Target: histidine kinase-like ATPase domain-containing protein, from Mucilaginibacter

Target sequence: MAGKRFDFLNNDETITPVLKQILEYIKSALPAKVNADNTLFKAKIIITELLTNALKHSHSKNTIIDVKITNKILTITKTNYSDPLALIAKTNASRHTVAITKDMLHTLYAKFTAKDQLQFIYEENNIDDTSSINDIIEHFGLLIITKAADIFVYTYDHHLRSNTFVVTIEY

Starting binder sequence: MKIKFKIQEFIEKLEEIIYNPDSPDEAKEYLFILQKILKILKEDAGASKENIKDIERRIKVYKSLLE

In silico complex, binder last:
Amino acid sequence: MAGKRFDFLNNDETITPVLKQILEYIKSALPAKVNADNTLFKAKIIITELLTNALKHSHSKNTIIDVKITNKILTITKTNYSDPLALIAKTNASRHTVAITKDMLHTLYAKFTAKDQLQFIYEENNIDDTSSINDIIEHFGLLIITKAADIFVYTYDHHLRSNTFVVTIEY
Amino acid sequence: MKIKFKIQEFIEKLEEIIYNPDSPDEAKEYLFILQKILKILKEDAGASKENIKDIERRIKVYKSLLE
Repeated sequence: MAGKRFDFLNNDETITPVLKQILEYIKSALPAKVNADNTLFKAKIIITELLTNALKHSHSKNTIIDVKITNKILTITKTNYSDPLALIAKTNASRHTVAITKDMLHTLYAKFTAKDQLQFIYEENNIDDTSSINDIIEHFGLLIITKAADIFVYTYDHHLRSNTFVVTIEY
Repeated sequence: MKIKFKIQEFIEKLEEIIYNPDSPDEAKEYLFILQKILKILKEDAGASKENIKDIERRIKVYKSLLE
């Protein structure tokens, strides 16, 4: 069992240095006999999207990335302190599943698994030509993370005013 | 109209790279597709400047990782 915390200052100049540090840690911490190339590529994509999201939507100075490697599971956690996702603020607790965006073949959903906790899932749907390019690109990060991860969960803590994104990859 | 289908095609290609990373150069392939998406967005009069900037940011990251 291994783990490490990284502190990302929310600016464009630090994305690549921080990403490289995290990827080097993951590479060193994965078991030697594991086929690490696929896991490292997925981590690269996911962490890029998490850090890009931090620049886009965060008013806080920094973002925390926690990496945890246990038997067969890589967990990447992004934490920041700001207002919750607009989806949480707009959606009441009576809704169990909310469509976030769709492309022509798939819909990205947020499923409420508890109060202030969402699991992101994508599902194939009937062909639907109502999607817009701007809406797809606006949610590109959530879509890509959901496709790359085995589990992708968001939680908001109203007392701490914290956003927590947890991404799980089974290796 | 046809631009939306092209974007969808490139998103499908990104998914294929993520699920089937059997190329030794999957990061280069991923970057190439992002560049194709960027080109389409810049040529589309309706594309938001924020979305273009967001794709450009990703491209910069992947270029830096490949150096």

The structures here are computed, and each effect on binding is likewise a computational call, read from how a structure prediction model judges the interface; nothing is measured.

## E15D/L41A/V61D

E15D/L41A/V61D vs. the reference, here the starting design: predicted to be much weaker. Glu15 on the binder's helix 1 packs on target Lys147 and forms a salt bridge with it; Asp15 keeps only the salt bridge. On helix 2, Leu41 packs on target Ile137, but the shorter Ala41 hardly reaches it. On helix 3, Val61 packs on target Ile15 and Thr48, while Asp61 keeps only Ile15. A likely reason is the loss of nonpolar surface, with a charge added beside Ile15, though the three mutations are not separated. The reference stays.

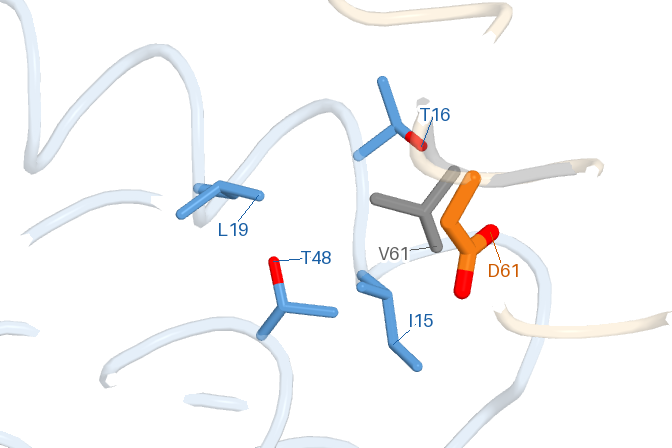
V61D in close-up, with the old side chain gray, the new one orange, and target residues Ile15, Thr16, Leu19 and Thr48 blue. Dashes in these pictures mark polar contacts in a single prediction; a bond that most other predictions lack is treated as absent in the text.

## E26V

Versus the reference, the E26V mutant is probably an equally good binder. Position 26 lies on the binder's helix 2, where both Glu26 and Val26 pack on target Phe41. Valine is nonpolar and suits an aromatic neighbor, but the glutamate already makes this contact and has no salt bridge to lose. That may be why the exchange is neutral. The starting design remains the reference.

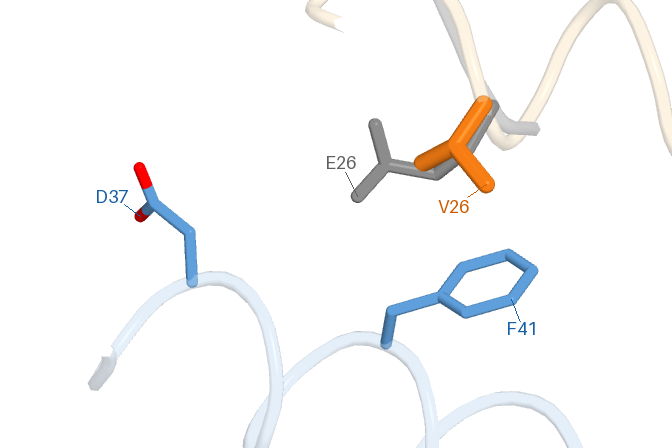
E26V in close-up, with target residues Asp37 and Phe41.

## I11V/P21S/Y62L

The I11V/P21S/Y62L mutant is likely to bind the target far less avidly than the reference. In the reference, binder Ile11 on helix 1 lies near target Asp103, Ile136, Leu143 and Lys147, with only light contact. Pro21, in the loop after that helix, packs on target Asn38, and Tyr62 on helix 3 packs on target Lys44 and Thr48. For the mutant, the model settles on no reliable placement, so its new contacts cannot be read. Nor can the loss be assigned to one of the three mutations. The reference is unchanged.

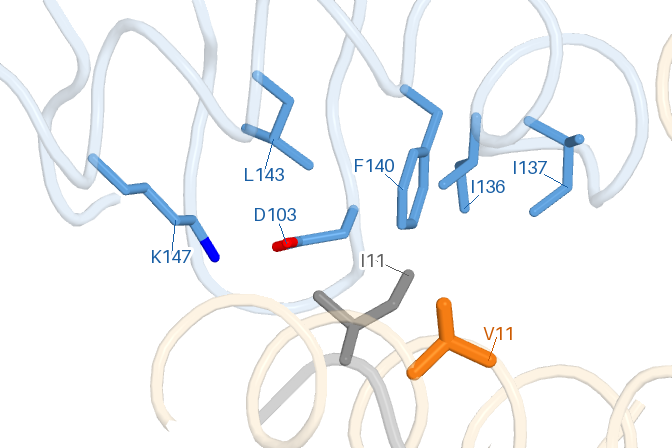
I11V in close-up, the mutant laid onto the earlier design's pose, with target residues Asp103, Ile136, Ile137, Phe140, Leu143 and Lys147.

## I18A

Predicted affinity for the target after I18A: improved. On the binder's helix 1, Ile18 packs on target Ile45, Ile144 and Ala148. Ala18 keeps Ile45 and Ile144 but gives up Ala148. Elsewhere, binder Lys4 gains packing on target Met104 and Ile136, while binder Leu34 loses Phe140 and binder Arg57 loses its packing on Asp12. A small nonpolar side chain seems to be enough at this spot, but the mixed contacts don't explain why it should be better. I18A is carried forward, and this mutant becomes the reference.

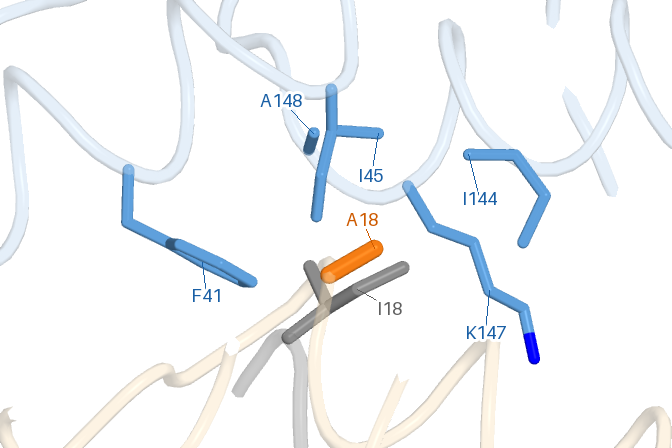
I18A in close-up, with target residues Phe41, Ile45, Ile144, Lys147 and Ala148.

## E12N/A27I/S48L

E12N/A27I/S48L vs. the reference: predicted to be equivalent. Binder Glu12 on helix 1 packs on target Leu105 and hydrogen-bonds to His106, but sits near the like-charged Asp103. Asn12 touches Leu105 and His106 only lightly. On helix 2, Ile27 packs on target Phe41 and Lys44, which Ala27 scarcely reaches. In the loop before helix 3, residue 48 keeps its backbone hydrogen bond to target Asn134, and Leu48 adds packing there. The larger nonpolar side chains may offset what Asn12 loses. The I18A design stays the reference.

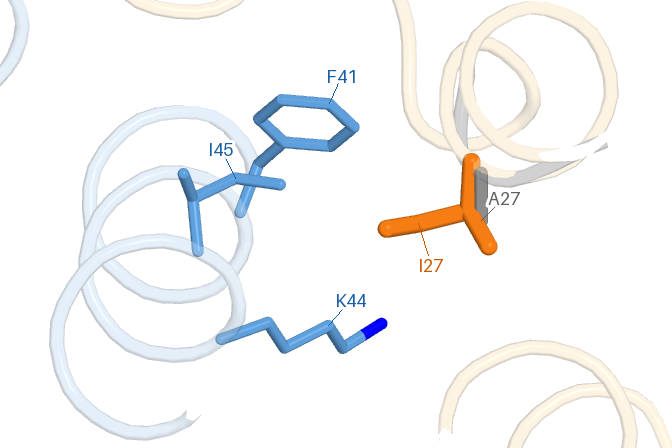
A27I in close-up, with target residues Phe41, Lys44 and Ile45.

## I11W/E50D/S64A

Versus the reference, the I11W/E50D/S64A mutant is probably a much weaker binder. Binder Ile11 packs on target Phe140; Trp11 reaches Asp103, Phe140, Leu143 and Ile144, and hydrogen-bonds to Asp103. Position 50 on helix 3 has no steady target contact either way. Ala64, also on helix 3, keeps the packing on target Thr16 but loses the backbone hydrogen bond to Lys20. Meanwhile binder Lys4 loses its salt bridge with target Asp129. That lost charge pairing may outweigh the tryptophan's added contacts, though the mutations are not separated. The reference stays.

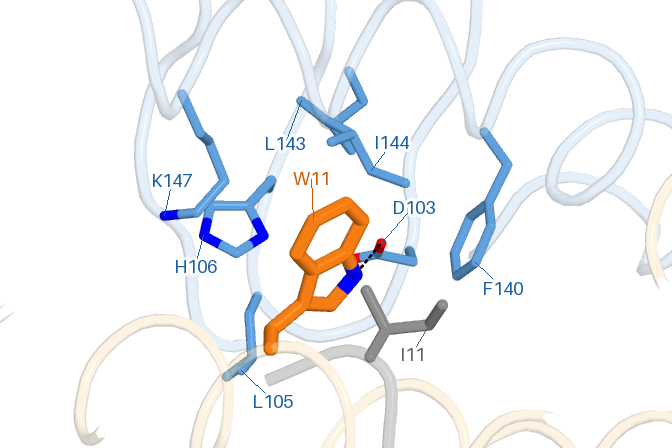
I11W in close-up, the old binder laid onto the new pose, with target residues Asp103, Leu105, His106, Phe140, Leu143, Ile144 and Lys147.

## Q8Y/D22G/L41I

The Q8Y/D22G/L41I mutant is likely to bind the target about as well as the reference. On helix 1, binder Gln8 packs on target Asp103 and Met104 and hydrogen-bonds to Asp103 and to the backbone of Met104. Tyr8 gives up those bonds, but hydrogen-bonds to Asp129 and packs more widely, on Lys102, Asp103, Met104, Asp129 and Ile136. In the first loop, Asp22 makes little contact and Gly22 none that lasts. Both Leu41 and Ile41 pack on target Ile137. Broader aromatic packing may make up for the lost polar contacts. The reference is kept.

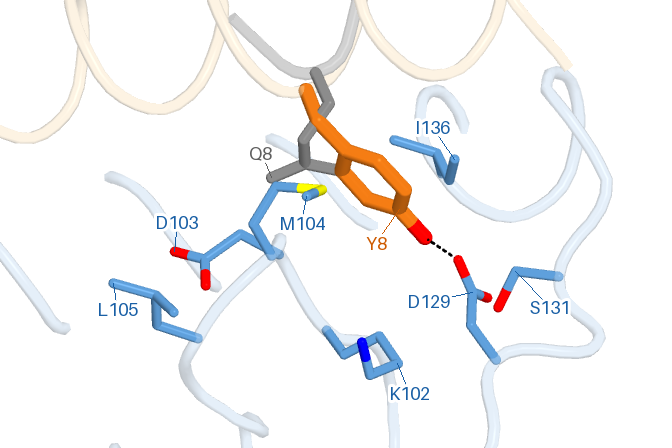
Q8Y in close-up, with target residues Lys102, Asp103, Met104, Leu105, Asp129, Ser131 and Ile136.

## Y30V

Predicted affinity for the target after Y30V: unchanged. Binder Tyr30, on helix 2, packs on target Phe41 and Ile45; the smaller Val30 keeps only Phe41. Ala18 gains packing on target Ala148 and Arg57 on Asp12, while Lys4 loses Met104. A nonpolar side chain of either size appears adequate beside Phe41. The reference does not change.

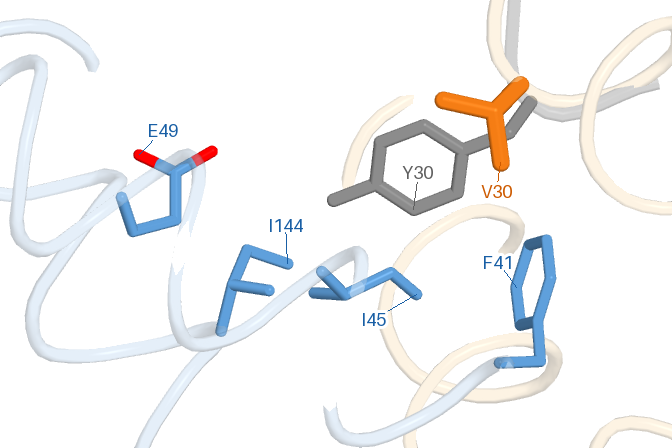
Y30V in close-up, with target residues Phe41, Ile45, Glu49 and Ile144.

## K4R/S48T/N51T

K4R/S48T/N51T vs. the reference: predicted to be equivalent. On helix 1, Lys4 and Arg4 both form a salt bridge with target Asp129 and a hydrogen bond to the backbone of Ser131. Arg4 loses packing on Met104 and Ile133. Thr48 keeps the backbone hydrogen bond to target Asn134 and adds packing on it. On helix 3, Thr51 still hydrogen-bonds to Asn134, but not to its backbone as Asn51 does. The retained positive charge at position 4 probably helps this mutant hold level. The reference stays.

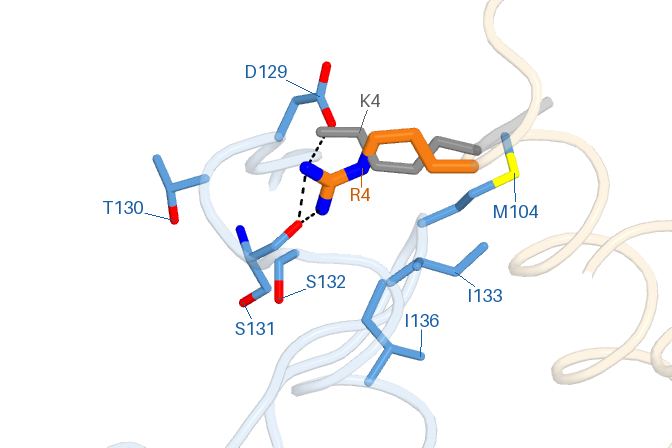
K4R in close-up, with target residues Met104, Asp129, Thr130, Ser131, Ser132, Ile133 and Ile136.

## E12A

Versus the reference, the E12A mutant is probably an equally good binder. Binder Glu12 packs on target Leu105 and hydrogen-bonds to His106, whereas Ala12 has no steady target contact. The mutation also removes a negative charge from the neighborhood of target Asp103. Relief from that like charge may balance the lost hydrogen bond. The reference is unchanged.

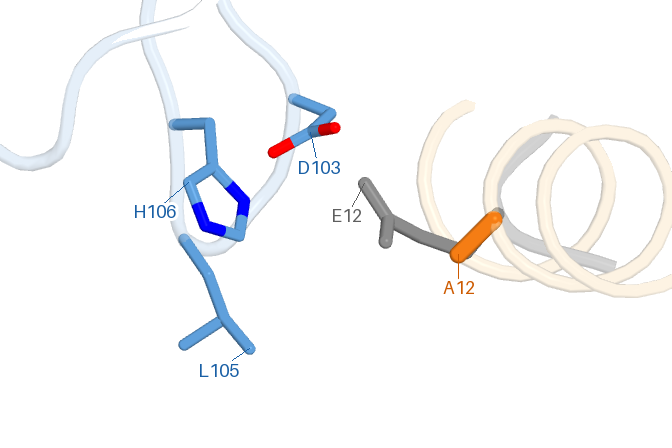
E12A in close-up, with target residues Asp103, Leu105 and His106.

## P21T

The P21T mutant is likely to bind the target less avidly than the reference. In the loop after helix 1, Pro21 and Thr21 show the same contacts: a backbone hydrogen bond to target Asn38, and packing on Asn38, Phe41 and Lys42. The only listed loss is distant, where binder Ile7 no longer packs on target Ile137. The contacts therefore don't account for the drop. Proline is more rigid than threonine, which could matter in a loop, but this is only a possibility. The reference stays.

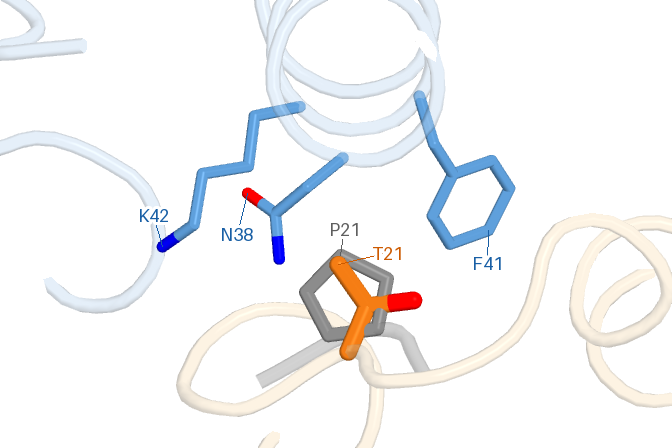
P21T in close-up, with target residues Asn38, Phe41 and Lys42.

## Q8L/E12A/A18I

Predicted affinity for the target after Q8L/E12A/A18I: unchanged. Leu8 gives up the hydrogen bonds of Gln8 but packs on target Asp103, Met104 and Leu105. Ala12 only grazes Leu105 and loses the bond to His106. Ile18 packs on target Ile144 and Ala148, where Ala18 packs on Ile45 and Ile144. Leucine's nonpolar packing may compensate for lost polar contacts at position 8, but the group gives only a combined result. The reference is kept.

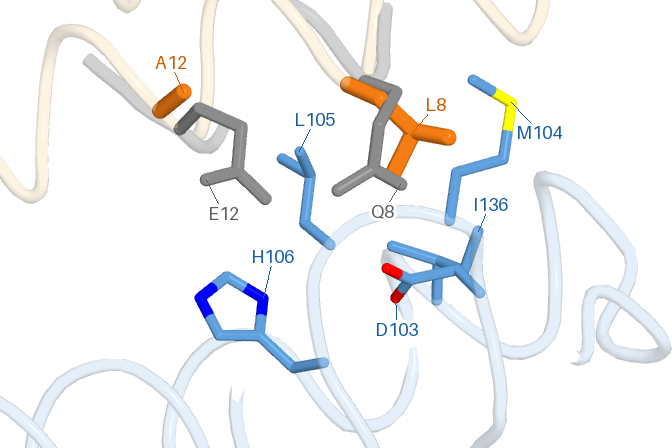
Q8L and E12A in close-up, with target residues Asp103, Met104, Leu105, His106 and Ile136.

## I3M/F5P/P21L

I3M/F5P/P21L vs. the reference: predicted to be much weaker. On helix 1, Ile3 and Met3 both pack on target Ile133. Phe5 packs on target Met104, but Pro5 has no steady contact. Leu21 packs on target Phe41 and Ile45, without proline's contacts to Asn38 and Lys42. The whole pose shifts, and binder Lys4 loses its salt bridge with Asp129. Proline tends to disrupt a helix, so F5P is a plausible contributor, not an isolated cause. The reference stays.

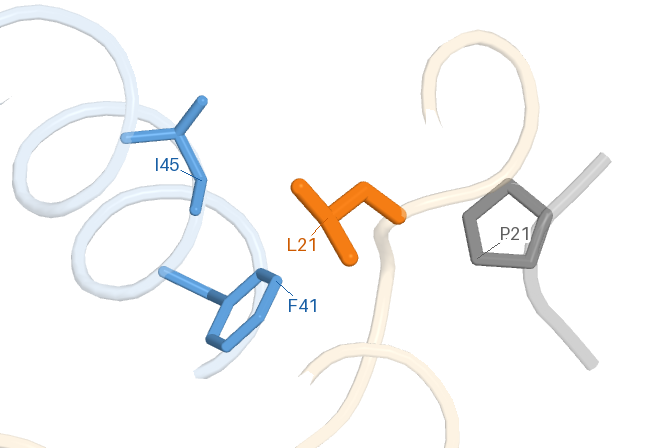
P21L in close-up, the old binder laid onto the new pose, with target residues Phe41 and Ile45.

## I11W

Versus the reference, the I11W mutant is probably the weaker binder. Here the mutation stands alone. Ile11 packs on target Phe140; Trp11 packs on Ile136, Ile137 and Phe140. Yet binder Lys4 loses its salt bridge with target Asp129, its hydrogen bond to that residue's backbone, and its packing on Met104. The bulkier side chain may gain local contacts at the cost of this polar anchor. The reference is unchanged.

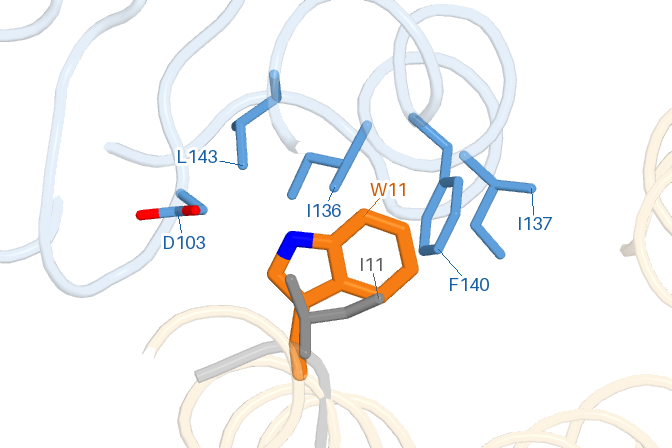
I11W in close-up, with target residues Asp103, Ile136, Ile137, Phe140 and Leu143.

## K4R/I7K/E50N

The K4R/I7K/E50N mutant is likely to bind the target far less avidly than the reference. In the reference, Lys4 pairs with target Asp129, Ile7 on the same helix packs on target Ile137, and Glu50 has no steady contact. The mutant's placement is too uncertain for its contacts to be read. K4R sits in an earlier mutant that holds level, so suspicion falls on putting a charge at nonpolar position 7, but no mutant isolates it. The reference stays.

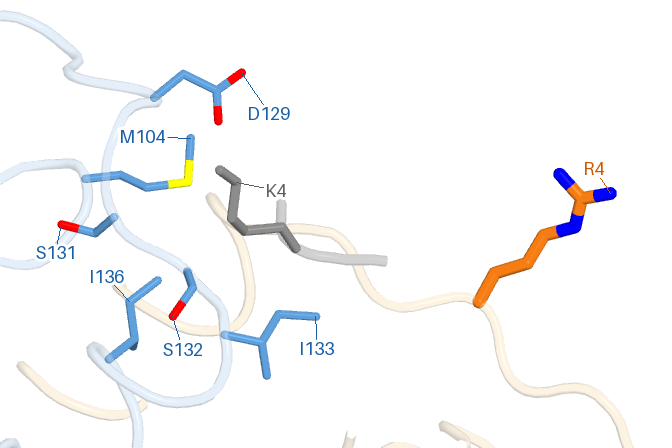
K4R in close-up, the mutant laid onto the earlier design's pose, with target residues Met104, Asp129, Ser131, Ser132, Ile133 and Ile136.

## Q8L/R58K/S64E

Predicted affinity for the target after Q8L/R58K/S64E: improved. Leu8 trades the hydrogen bonds of Gln8 for packing on target Asp103, Met104 and Ile136. On helix 3, Lys58 preserves Arg58's salt bridge with target Glu49 and its packing on Phe140, and adds Thr52. Glu64 hydrogen-bonds to target Thr16, replacing Ser64's backbone bond to Lys20. Nonpolar packing at position 8 and retained charge at 58 suit their neighbors, but the gain belongs to the group. All three mutations join I18A in the new reference.

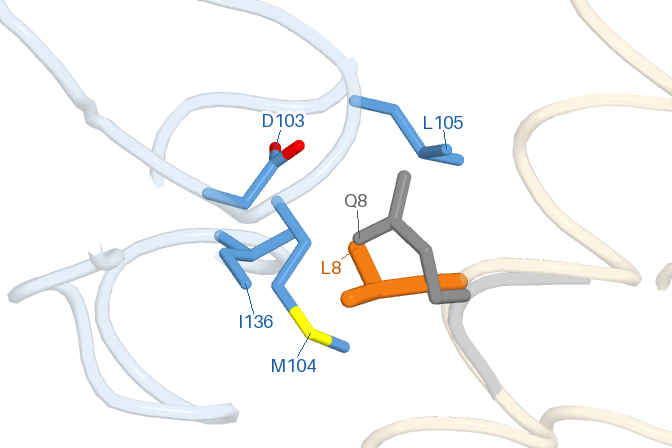
Q8L in close-up, with target residues Asp103, Met104, Leu105 and Ile136.

## E15I/A18I/P24K

E15I/A18I/P24K vs. the reference: predicted to be equivalent. Glu15 hydrogen-bonds to target His106 and packs on Leu143 and Lys147; Ile15 keeps only Lys147. Ile18 packs on target Lys42, Ile45 and Ala148, whereas Ala18 packs on Ala148 alone. At the start of helix 2, Pro24 barely meets target Asp37, and Lys24 has no steady contact. Extra nonpolar packing at 18 may offset the polar loss at 15. The reference stays.

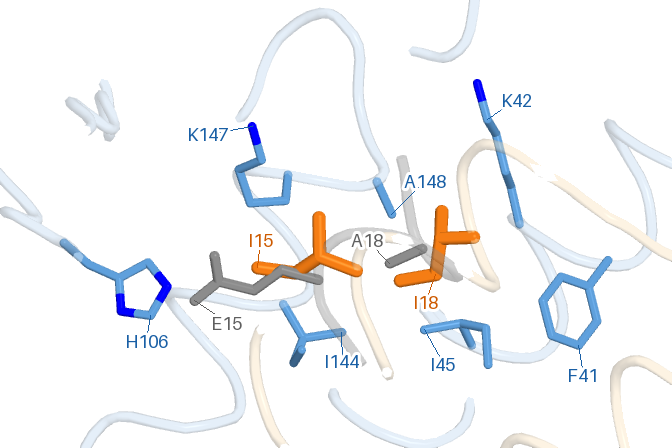
A18I and E15I in close-up, with target residues Phe41, Lys42, Ile45, His106, Ile144, Lys147 and Ala148.

## L14E

Versus the reference, the L14E mutant is probably a much weaker binder. On helix 1, both Leu14 and Glu14 pack on target Phe140, so the contact survives but its chemistry changes. A negative charge is a poor match for a nonpolar aromatic ring, which likely explains the fall. Binder Glu12 and Glu15 also come near the like-charged target Asp103. The reference is retained.

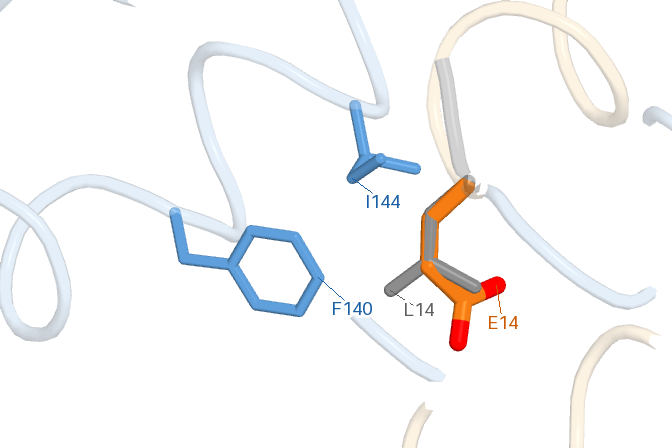
L14E in close-up, with target residues Phe140 and Ile144.

The best design overall is the Q8L/R58K/S64E mutant built on I18A. It is predicted to bind better than the starting design.

Final binder sequence: MKIKFKILEFIEKLEEIAYNPDSPDEAKEYLFILQKILKILKEDAGASKENIKDIERKIKVYKELLE

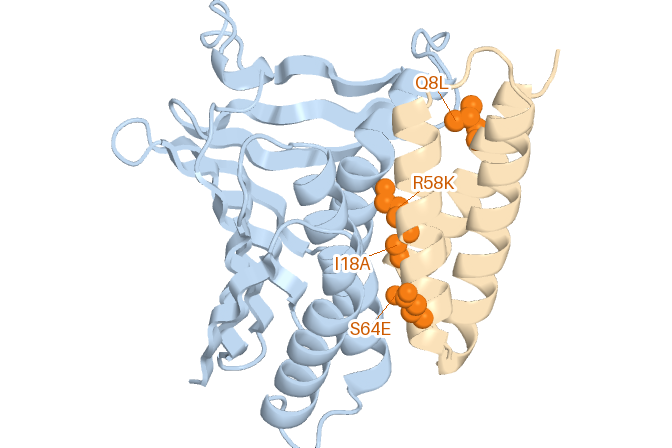
The whole final complex, with the target pale blue, the binder pale orange, and the side chains that differ from the start shown as orange spheres.

## What this target wants from a binder

The predictions favor a nonpolar core on helix 1. Leu14 should stay uncharged against target Phe140, the clearest single-mutation lesson. Ile11 is preferred to tryptophan, and Ile7 probably needs to remain nonpolar. Position 8 accepts leucine or tyrosine near Met104 and Ile136. Alanine at 18 helps on its own, though isoleucine returns without a net loss in two groups. On the other helices, leucine or isoleucine at 41 suits Ile137, and Val61 is best left nonpolar, though its aspartate was tried only in a group.

Around this core, a positive side chain at position 4 suits target Asp129, and one at 58 suits Glu49. Arg57 with Asp12, and Asp54 with Lys56, look like useful charge pairs, but neither is tested by mutation. Positions 12, 26 and 30 are tolerant. Pro21 is worth keeping, even though its contacts don't show why.

The things to avoid are charge in the nonpolar core, proline within helix 1, and bulk at position 11 that costs Lys4 its salt bridge. The proline warning rests on a grouped result, so it remains tentative.